Q: The target is the twitching motility protein PilT from Alphaproteobacteria, possibly a single domain of it: MTAPLLDTNILVYAFTDDPRSAVAQALLSEPFILSVQALNEFSNVARRKLGMSWMEIQLAVSDLSALAAAIVPIDKECNSLALDLAARYNFSVFDALMIASALQAGSAQCFSEDMQNGLMVDDRLVILNPFLDLER

The starting nanobody, numbered sequentially along its chain, is: QVQLQESGGGLVQPGGSLRLSCAASGFTSSIIGMRWYRQAPGEEREFVAFIRSDGSSTNYADSVKGRFTISRDNGKNTLYLQMNSLKPEDTAVYFCVAIRKGISLSWGQGTQVTVSS

Co-folded model of the target and the binder:
């Protein structure tokens, strides 16, 4: 079974003091896959909203990269798949890039807080919200 | 910080067994999980096995499932890798890694495992 792809917010929560941080850190301790786009988005959020220095961001990205089972690049093929997904499932472009990356990596699961929990994409990939139990 | 020291590597014949140890010291309460990785000459580092710090979850690379067992001792901060039915393809430097809260990694120095007839 291929490792799940983790969306950007999971990376962000792992580096904050938030009730979701423990769930995010547990997911990151087990095997996972990332799109390079998630690292880009994390770096932007970390700098602009979390106040992390560039040195702190470089270390965080280095550690995340070492833990990842794979990091999926974004090329024109990935972009084309993402736009097809956006049209078929009405995803935003950035959500579609995450899903395209997961499909290209052969993942059966994508963990995301913001996308529709339980949505099956192309009969191959289920989107799951790992934070639902914290609502109670 | 967390410091890690691997031991137990060596030369073994195909079909043989070894048990690797990784002793953790320092701020070990920050550890949320531990992994074994391996790296053969000229190759990229490969995930081998994972154990969550509370023991509730383990994971293995497909190439070692059924042959390798990751474990840790109760009350001692020591990680183990029991390697059975060893093959020449298992030859590598084996590293233990501690994953600390805030996703910060501590790496050991590595221990050599050589499987040859």
């Amino acid at each position: 079974m291929t490792a799940p792809l983790l969306d950007t917010n999971i990376l962000v929560y792992a580096f904050t003091d938030d009730p979701r941080s423990a769930v995010a850190q547990a997911l990151l301790s087990e095997p996972f896959i990332l799109s390079v786009q998630a690292l880009n988005e994390f770096s932007n959020v970390a700098r602009r909203k979390l106040g992390m220095s560039w040195m702190e961001i470089q270390l965080a990205v280095s550690d995340l990269s070492a833990l990842a089972a794979a990091i999926v690049p974004i090329d024109k093929e990935c972009n084309s798949l993402a736009l097809d997904l956006a049209a078929r499932y009405n995803f935003s472009v950035f959500d579609a890039l995450m899903i395209a990356s997961a499909l290209q990596a052969g993942s059966a699961q994508c963990f995301s807080e913001d996308m529709q929990n339980g949505l099956m994409v192309d009969d191959r990939l289920v989107i799951l919200n790992p934070f639902l139990d914290l609502e109670r | 910080q967390v410091q890690l020291q691997e031991s137990g590597g060596g030369l073994v014949q195909p079909g043989g067994s070894l048990r690797l140890s990784c002793a953790a010291s320092g701020f070990t309460s920050s550890i949320i999980g531990m992994r074994w990785y391996r790296q053969a000459p000229g190759e990229e580092r490969e995930f081998v096995a994972f154990i969550r710090s509370d023991g509730s979850s383990t994971n293995y690379a497909d190439s070692v499932k059924g042959r390798f067992t990751i474990s840790r001792d109760n009350g001692k901060n020591t990680l183990y890798l029991q390697m059975n039915s060893l093959k020449p393809e298992d030859t590598a430097v084996y590293f233990c890694v501690a994953i600390r809260k805030g996703i910060s990694l501590s790496w050991g120095q590595g221990t050599q495992v050589t499987v040859s007839s």

A: All structures and mutation effects here are inferred from computational predictions rather than measured.

Q: What happens with I103F and S104K together in the nanobody's CDR3?

A: This mutant is predicted to bind more weakly than the starting design. Ile103 originally rests against the target's Phe15, Gln25 and Leu28, while Ser104 only grazes the target's Asp63. A lysine could in principle pair with that aspartate, but the mutant has no reliable binding position, and either mutation could be responsible.

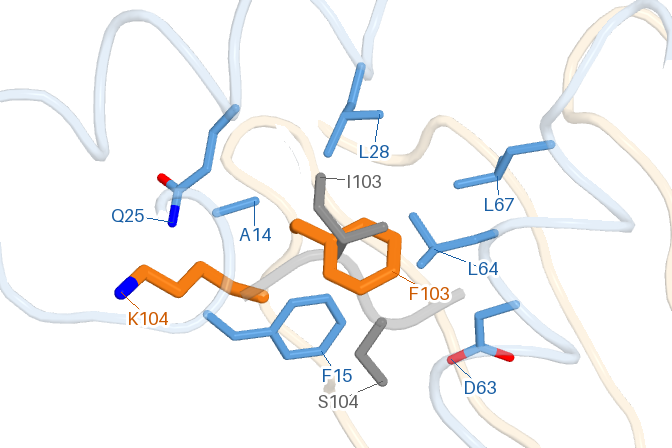
I103F and S104K near the target's Phe15, Gln25, Leu28 and Asp63, with old side chains in gray, new ones in orange and target residues in blue. Only one of the repeated predictions is pictured each time, with dashes for its possible hydrogen bonds; the text goes by what most predictions agree on, which may be fewer bonds.

Q: What about I103M with L105N?

A: Predicted affinity is lower, and the placement becomes uncertain. The binder's Leu105 normally lies against the target's helical residues Asp63 and Leu67. Asparagine puts a polar amide there, while methionine makes position 103 more flexible. Both could loosen the nonpolar packing of CDR3.

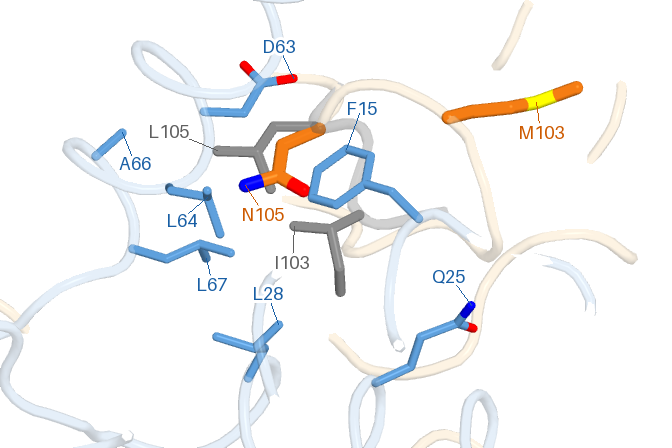
I103M and L105N, overlaid on the earlier pose, near the target's Phe15, Leu28, Asp63 and Leu67.

Q: How does K101Y, also in CDR3, fare?

A: It is predicted to be deleterious. Lys101 only brushes the target's Gln25, and the tyrosine mutant has no dependable pose. So faint a contact does not explain the loss.

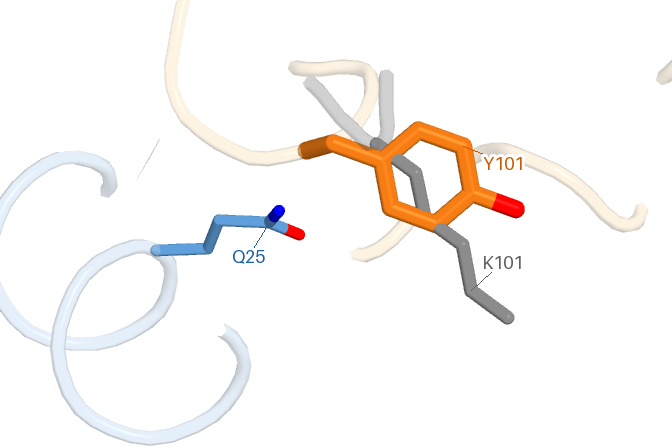
K101Y, superimposed on the earlier pose, beside the target's Gln25.

Q: And S104N?

A: The predicted effect is negative. Serine hardly reaches the target's Asp63, and with the larger asparagine the binding position is unresolved. The cause is unclear, though position 104 lies between two residues that press on the target and might influence how they sit.

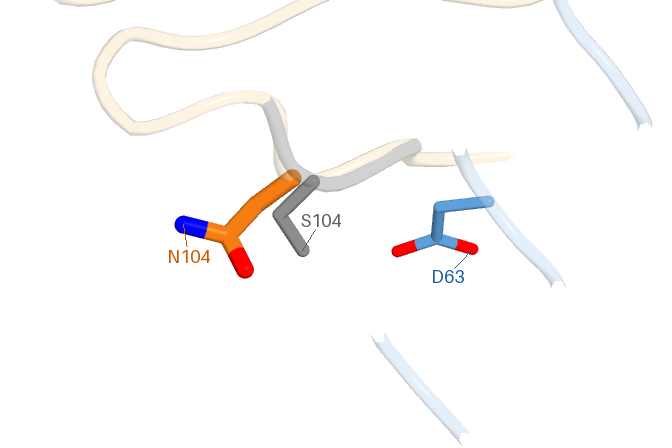
S104N beside the target's Asp63.

Q: What does R35H do in CDR1?

A: It is predicted to destabilize the complex. Arg35 hydrogen bonds to the backbone of the target's Ser29, Glu30 and Leu67, and also leans on Leu67. The histidine mutant cannot be placed with confidence. Histidine is shorter and has fewer hydrogen bond donors, so it probably cannot bridge these separate stretches of the target.

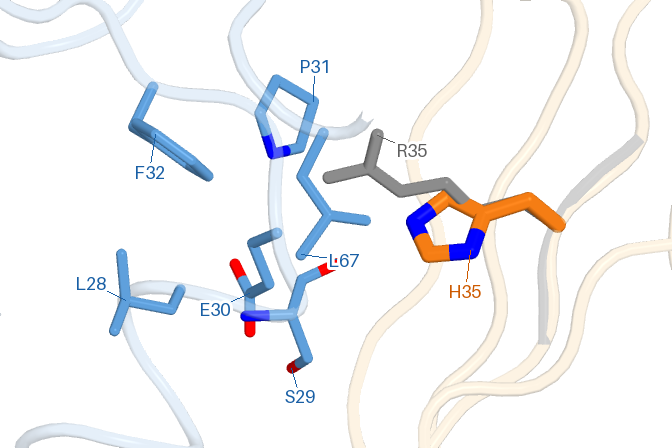
R35H, overlaid on the earlier pose, near the target's Ser29, Glu30 and Leu67.

Q: What is the outcome of F50Q in CDR2?

A: The mutant is predicted to bind more weakly. Phe50 covers the target's Ser29 and Glu30, where a helix gives way to a loop. Glutamine replaces that ring with a flexible polar chain and leaves the pose uncertain. One substitution cannot tell us whether the ring is missed or glutamine simply fits poorly.

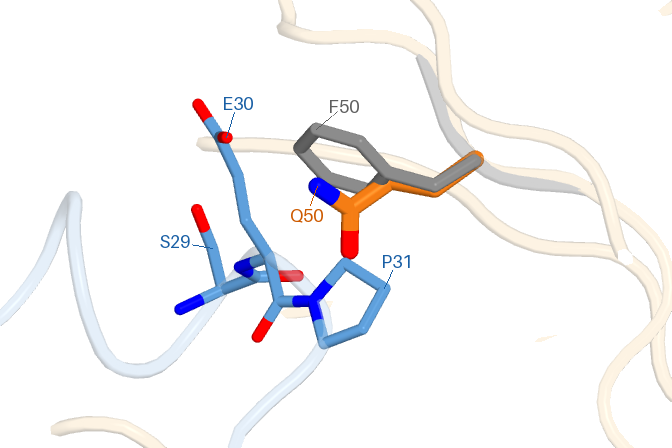
F50Q, placed on the earlier pose, near the target's Ser29, Glu30 and Pro31.

Q: What about I103F by itself?

A: Predicted affinity falls. Isoleucine's contacts with the target's Phe15, Gln25 and Leu28 give way to an ill-defined complex. Phenylalanine is also hydrophobic, which suggests that size or shape matters here. The first mutant's loss therefore need not have depended on S104K.

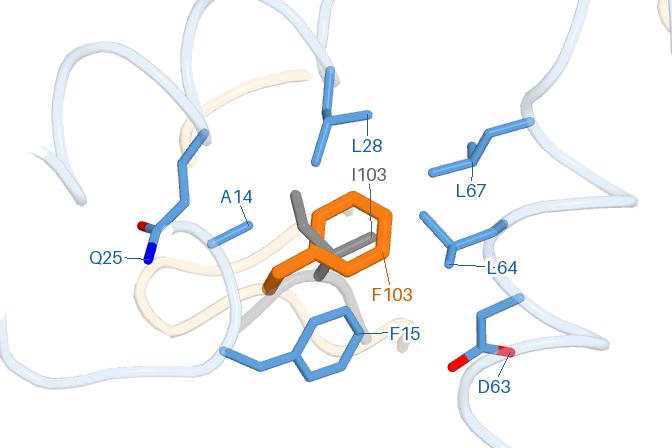
I103F among the target's Phe15, Gln25, Leu28 and Leu67.

Q: How does S57R in CDR2 turn out?

A: It is predicted to bind much more tightly, and it becomes the best design so far. Ser57 makes a hydrogen bond to the target's Glu30. Arg57 instead lies along that glutamate and forms a salt bridge with it. The binder's Arg52 already pairs with Glu30 in the starting design, so the gain plausibly comes from adding another positive charge, and more contact surface, at this acidic loop residue.

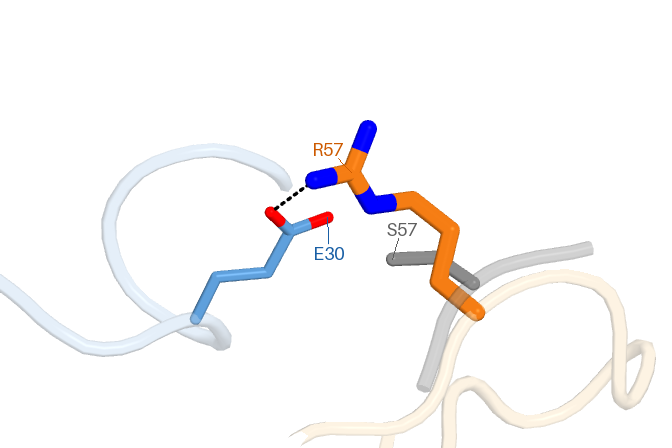
S57R beside the target's Glu30.

Q: With Arg57 carried forward, what does G102I do in CDR3?

A: The predicted effect is strongly negative relative to the best design so far. Gly102 skims the target's Ala14, Phe15 and Gln25, and the isoleucine mutant has no settled position. There may be little room for a side chain, or the loop may need a backbone shape that glycine adopts more easily.

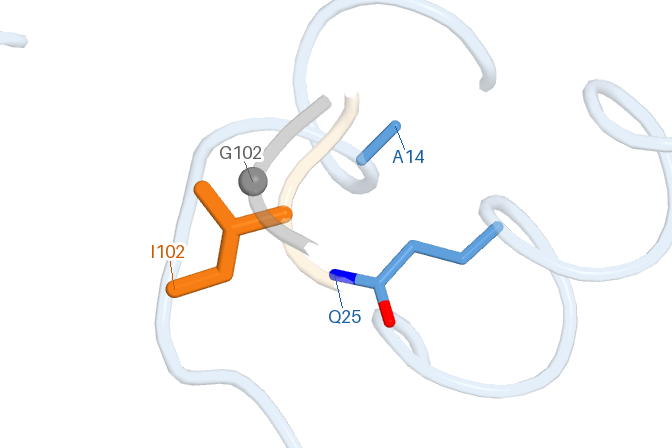
G102I near the target's Ala14 and Gln25.

Q: What about N59I in CDR2 combined with I103Q?

A: Predicted affinity is far lower, with no trustworthy pose. The binder's Asn59 had rested on the target's Pro31, and Ile103 against Phe15, Gln25 and Leu28. A polar glutamine seems ill suited to that largely nonpolar patch, but its effect cannot be separated from the loss of the amide at 59.

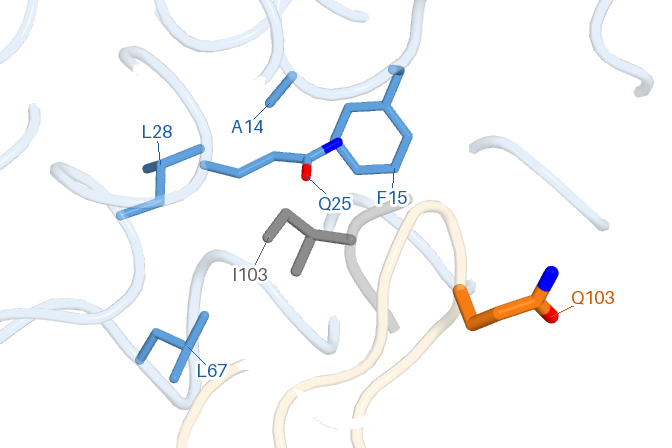
I103Q, overlaid on the earlier pose, near the target's Phe15, Gln25 and Leu28.

Q: And L105W?

A: It is predicted to destabilize the complex severely. Leucine fits against the target's Asp63 and Leu67, whereas the tryptophan mutant finds no clear binding position. The large, rigid indole may be more than this spot accommodates.

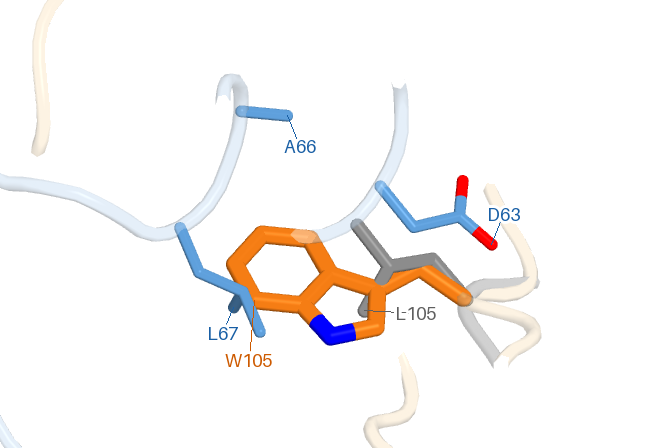
L105W, superimposed on the earlier pose, near the target's Asp63, Ala66 and Leu67.

Q: What happens when I32L in CDR1 is paired with L105R?

A: This mutant is predicted to bind far more weakly, and it docks differently. Ile32 touches the target's Gln25 and Ser29, while Leu32 touches Ser29 and Leu67. Arg105 gives up leucine's contact with Leu67, lies against the target's Leu59 and Asp63, and forms a salt bridge with Asp63. Either mutation could drive the shift, and the new charge pair apparently does not make up for leaving the earlier arrangement.

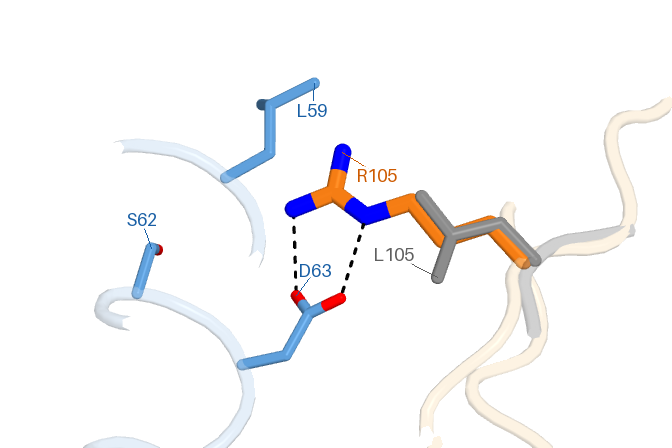
L105R, with the old binder laid onto the new pose, near the target's Leu59, Ser62 and Asp63.

Q: How does K101R fare?

A: It is predicted to be highly deleterious. Arginine keeps lysine's positive charge, yet no convincing pose emerges. Lysine's glancing contact with the target's Gln25 offers no explanation, although both replacements at 101 are bulkier at the tip.

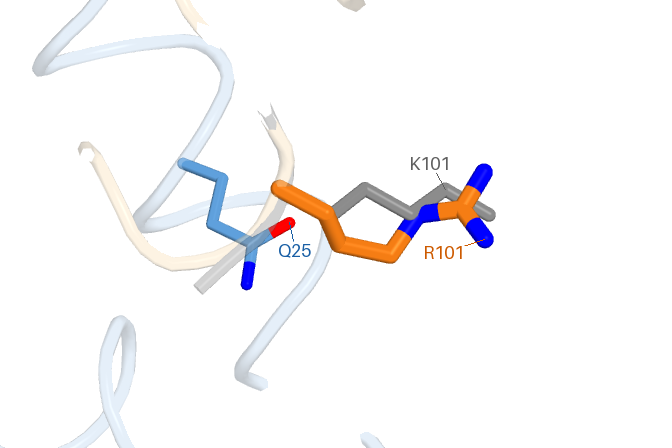
K101R, overlaid on the earlier pose, beside the target's Gln25.

Q: What does I103F do now that Arg57 is present?

A: Predicted affinity drops sharply. Isoleucine's fit against the target's Phe15, Gln25 and Leu28 is again replaced by an uncertain placement. The added salt bridge in CDR2 does not appear to compensate for the ring in CDR3.

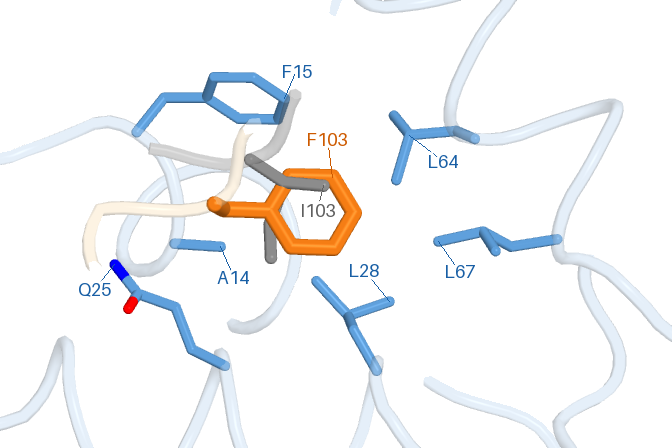
I103F near the target's Ala14, Phe15, Gln25 and Leu28.

Q: What about R35V with F50L?

A: The pair is predicted to be strongly deleterious, and the binding position is unresolved. Valine's side chain cannot make any of Arg35's hydrogen bonds to the target backbone, and leucine offers less surface than Phe50 to the target's Ser29 and Glu30. The R35H result makes the loss of arginine a plausible cause, but F50L is not tested alone.

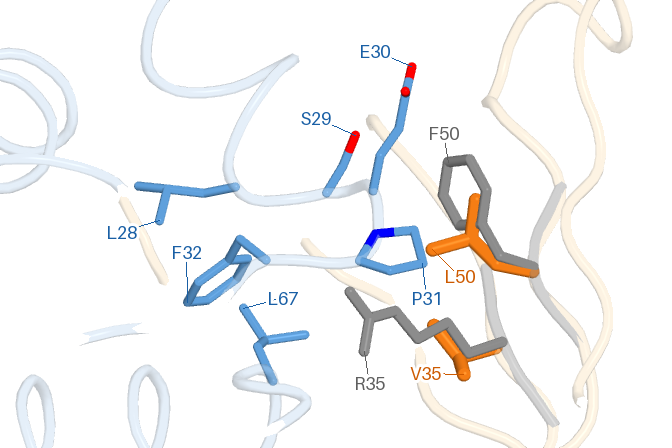
R35V and F50L, placed on the earlier pose, near the target's Ser29, Glu30, Pro31 and Leu67.

Q: And F50K together with N59R?

A: The mutant is predicted to bind much more weakly. Phe50 had covered the target's Ser29 and Glu30, with Asn59 on Pro31, and the new complex is poorly defined. More positive charge near Glu30 might seem attractive, but these long side chains could crowd or repel the binder's Arg52 and Arg57.

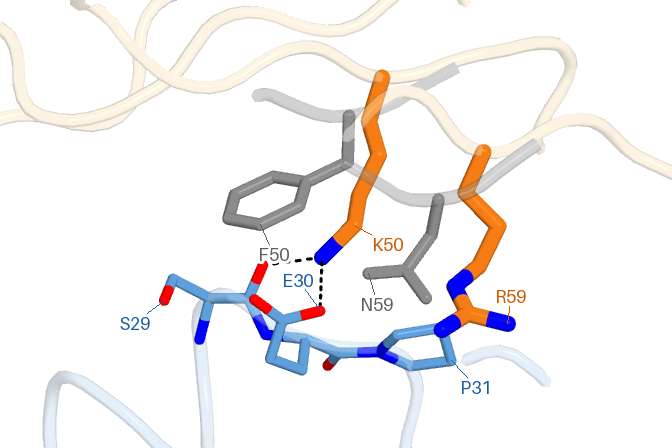
F50K and N59R near the target's Ser29, Glu30 and Pro31.

Q: What is the effect of M34E in CDR1 with F50N?

A: The predicted effect is positive, so this becomes the best design so far and both mutations are carried forward. Neither methionine nor glutamate at 34 makes a consistent contact with the target. Asn50 only lightly touches the target's Ser29, Glu30 and Pro31, where phenylalanine had pressed on the first two. Meanwhile, the binder's Arg35 trades its hydrogen bond to the backbone of Ser29 for one to Leu28.

The ring at 50 is thus dispensable in this combination. A smaller residue might let the neighbors settle differently, but the contacts do not clearly explain the gain, and neither mutation can be credited alone.

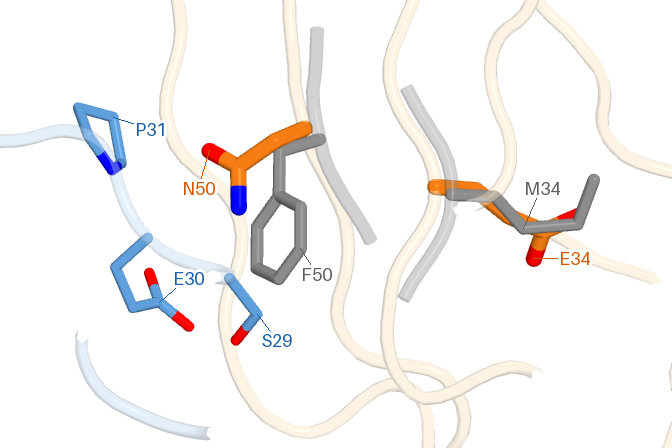
F50N and M34E, with the target's Ser29, Glu30 and Pro31.

Q: What does L105I do to that design?

A: Predicted affinity is much lower. Isoleucine contacts the target's Asp63 and Leu67 just as leucine does. Elsewhere, the binder's Arg35 regains its hydrogen bond to the backbone of Ser29, but framework residue Tyr37 loses its bond to the backbone of the target's Ala66. Isoleucine branches closer to the main chain, which may nudge the binder enough to break that bond.

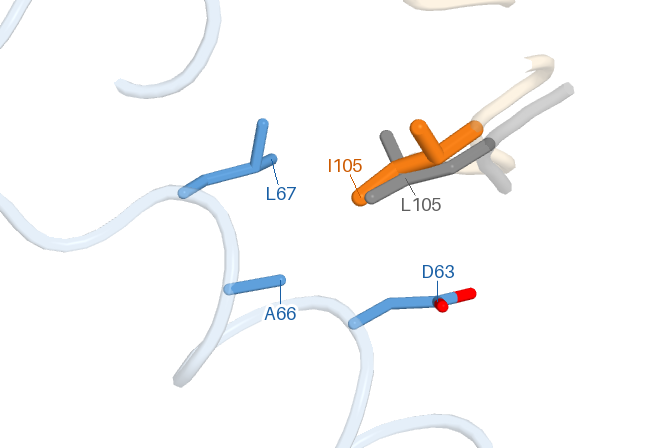
L105I near the target's Asp63, Ala66 and Leu67.

Q: Which design is the best overall?

A: The one carrying M34E, F50N and S57R. It has a confidently modelled interface and is predicted to bind far more tightly than the starting design. Its sequence is: QVQLQESGGGLVQPGGSLRLSCAASGFTSSIIGERWYRQAPGEEREFVANIRSDGSRTNYADSVKGRFTISRDNGKNTLYLQMNSLKPEDTAVYFCVAIRKGISLSWGQGTQVTVSS

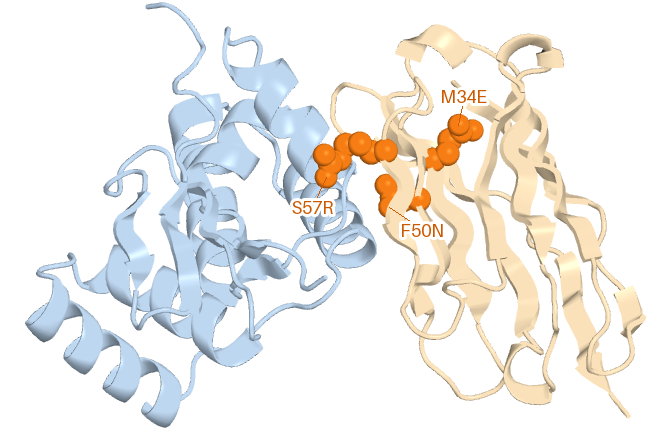
The whole final complex, with the target in pale blue, the binder in pale orange and the side chains changed by M34E, F50N and S57R as orange spheres.

Q: What does this target want from a binder?

A: The predictions favor well-placed positive charge around the target's Glu30. The binder's Arg52 and Arg57 form salt bridges with it, Asn59 hydrogen bonds to it, and Asn59 and framework residue Phe47 rest on the neighboring Pro31. They also favor hydrogen bond donors that reach the target's backbone: Arg35 to Leu28, Glu30 and Leu67, and Tyr37 to Ala66.

Against the target's helices, the preference is for medium-sized aliphatic side chains. The binder's Ile32 meets Gln25 and Ser29, Ile99 meets Ser29 and Leu67, Ile103 meets Phe15 and Gln25, and Leu105 meets Asp63 and Leu67. Shape appears to matter, since even isoleucine is a poor substitute at 105. Position 50 can be small and polar, at least as asparagine alongside Glu34.

The predictions argue against replacing Arg35, putting large rings at 103 or 105, and adding positive charges at both 50 and 59. They also discourage bulkier residues in place of Lys101, Gly102 and Ser104, however lightly those touch the target.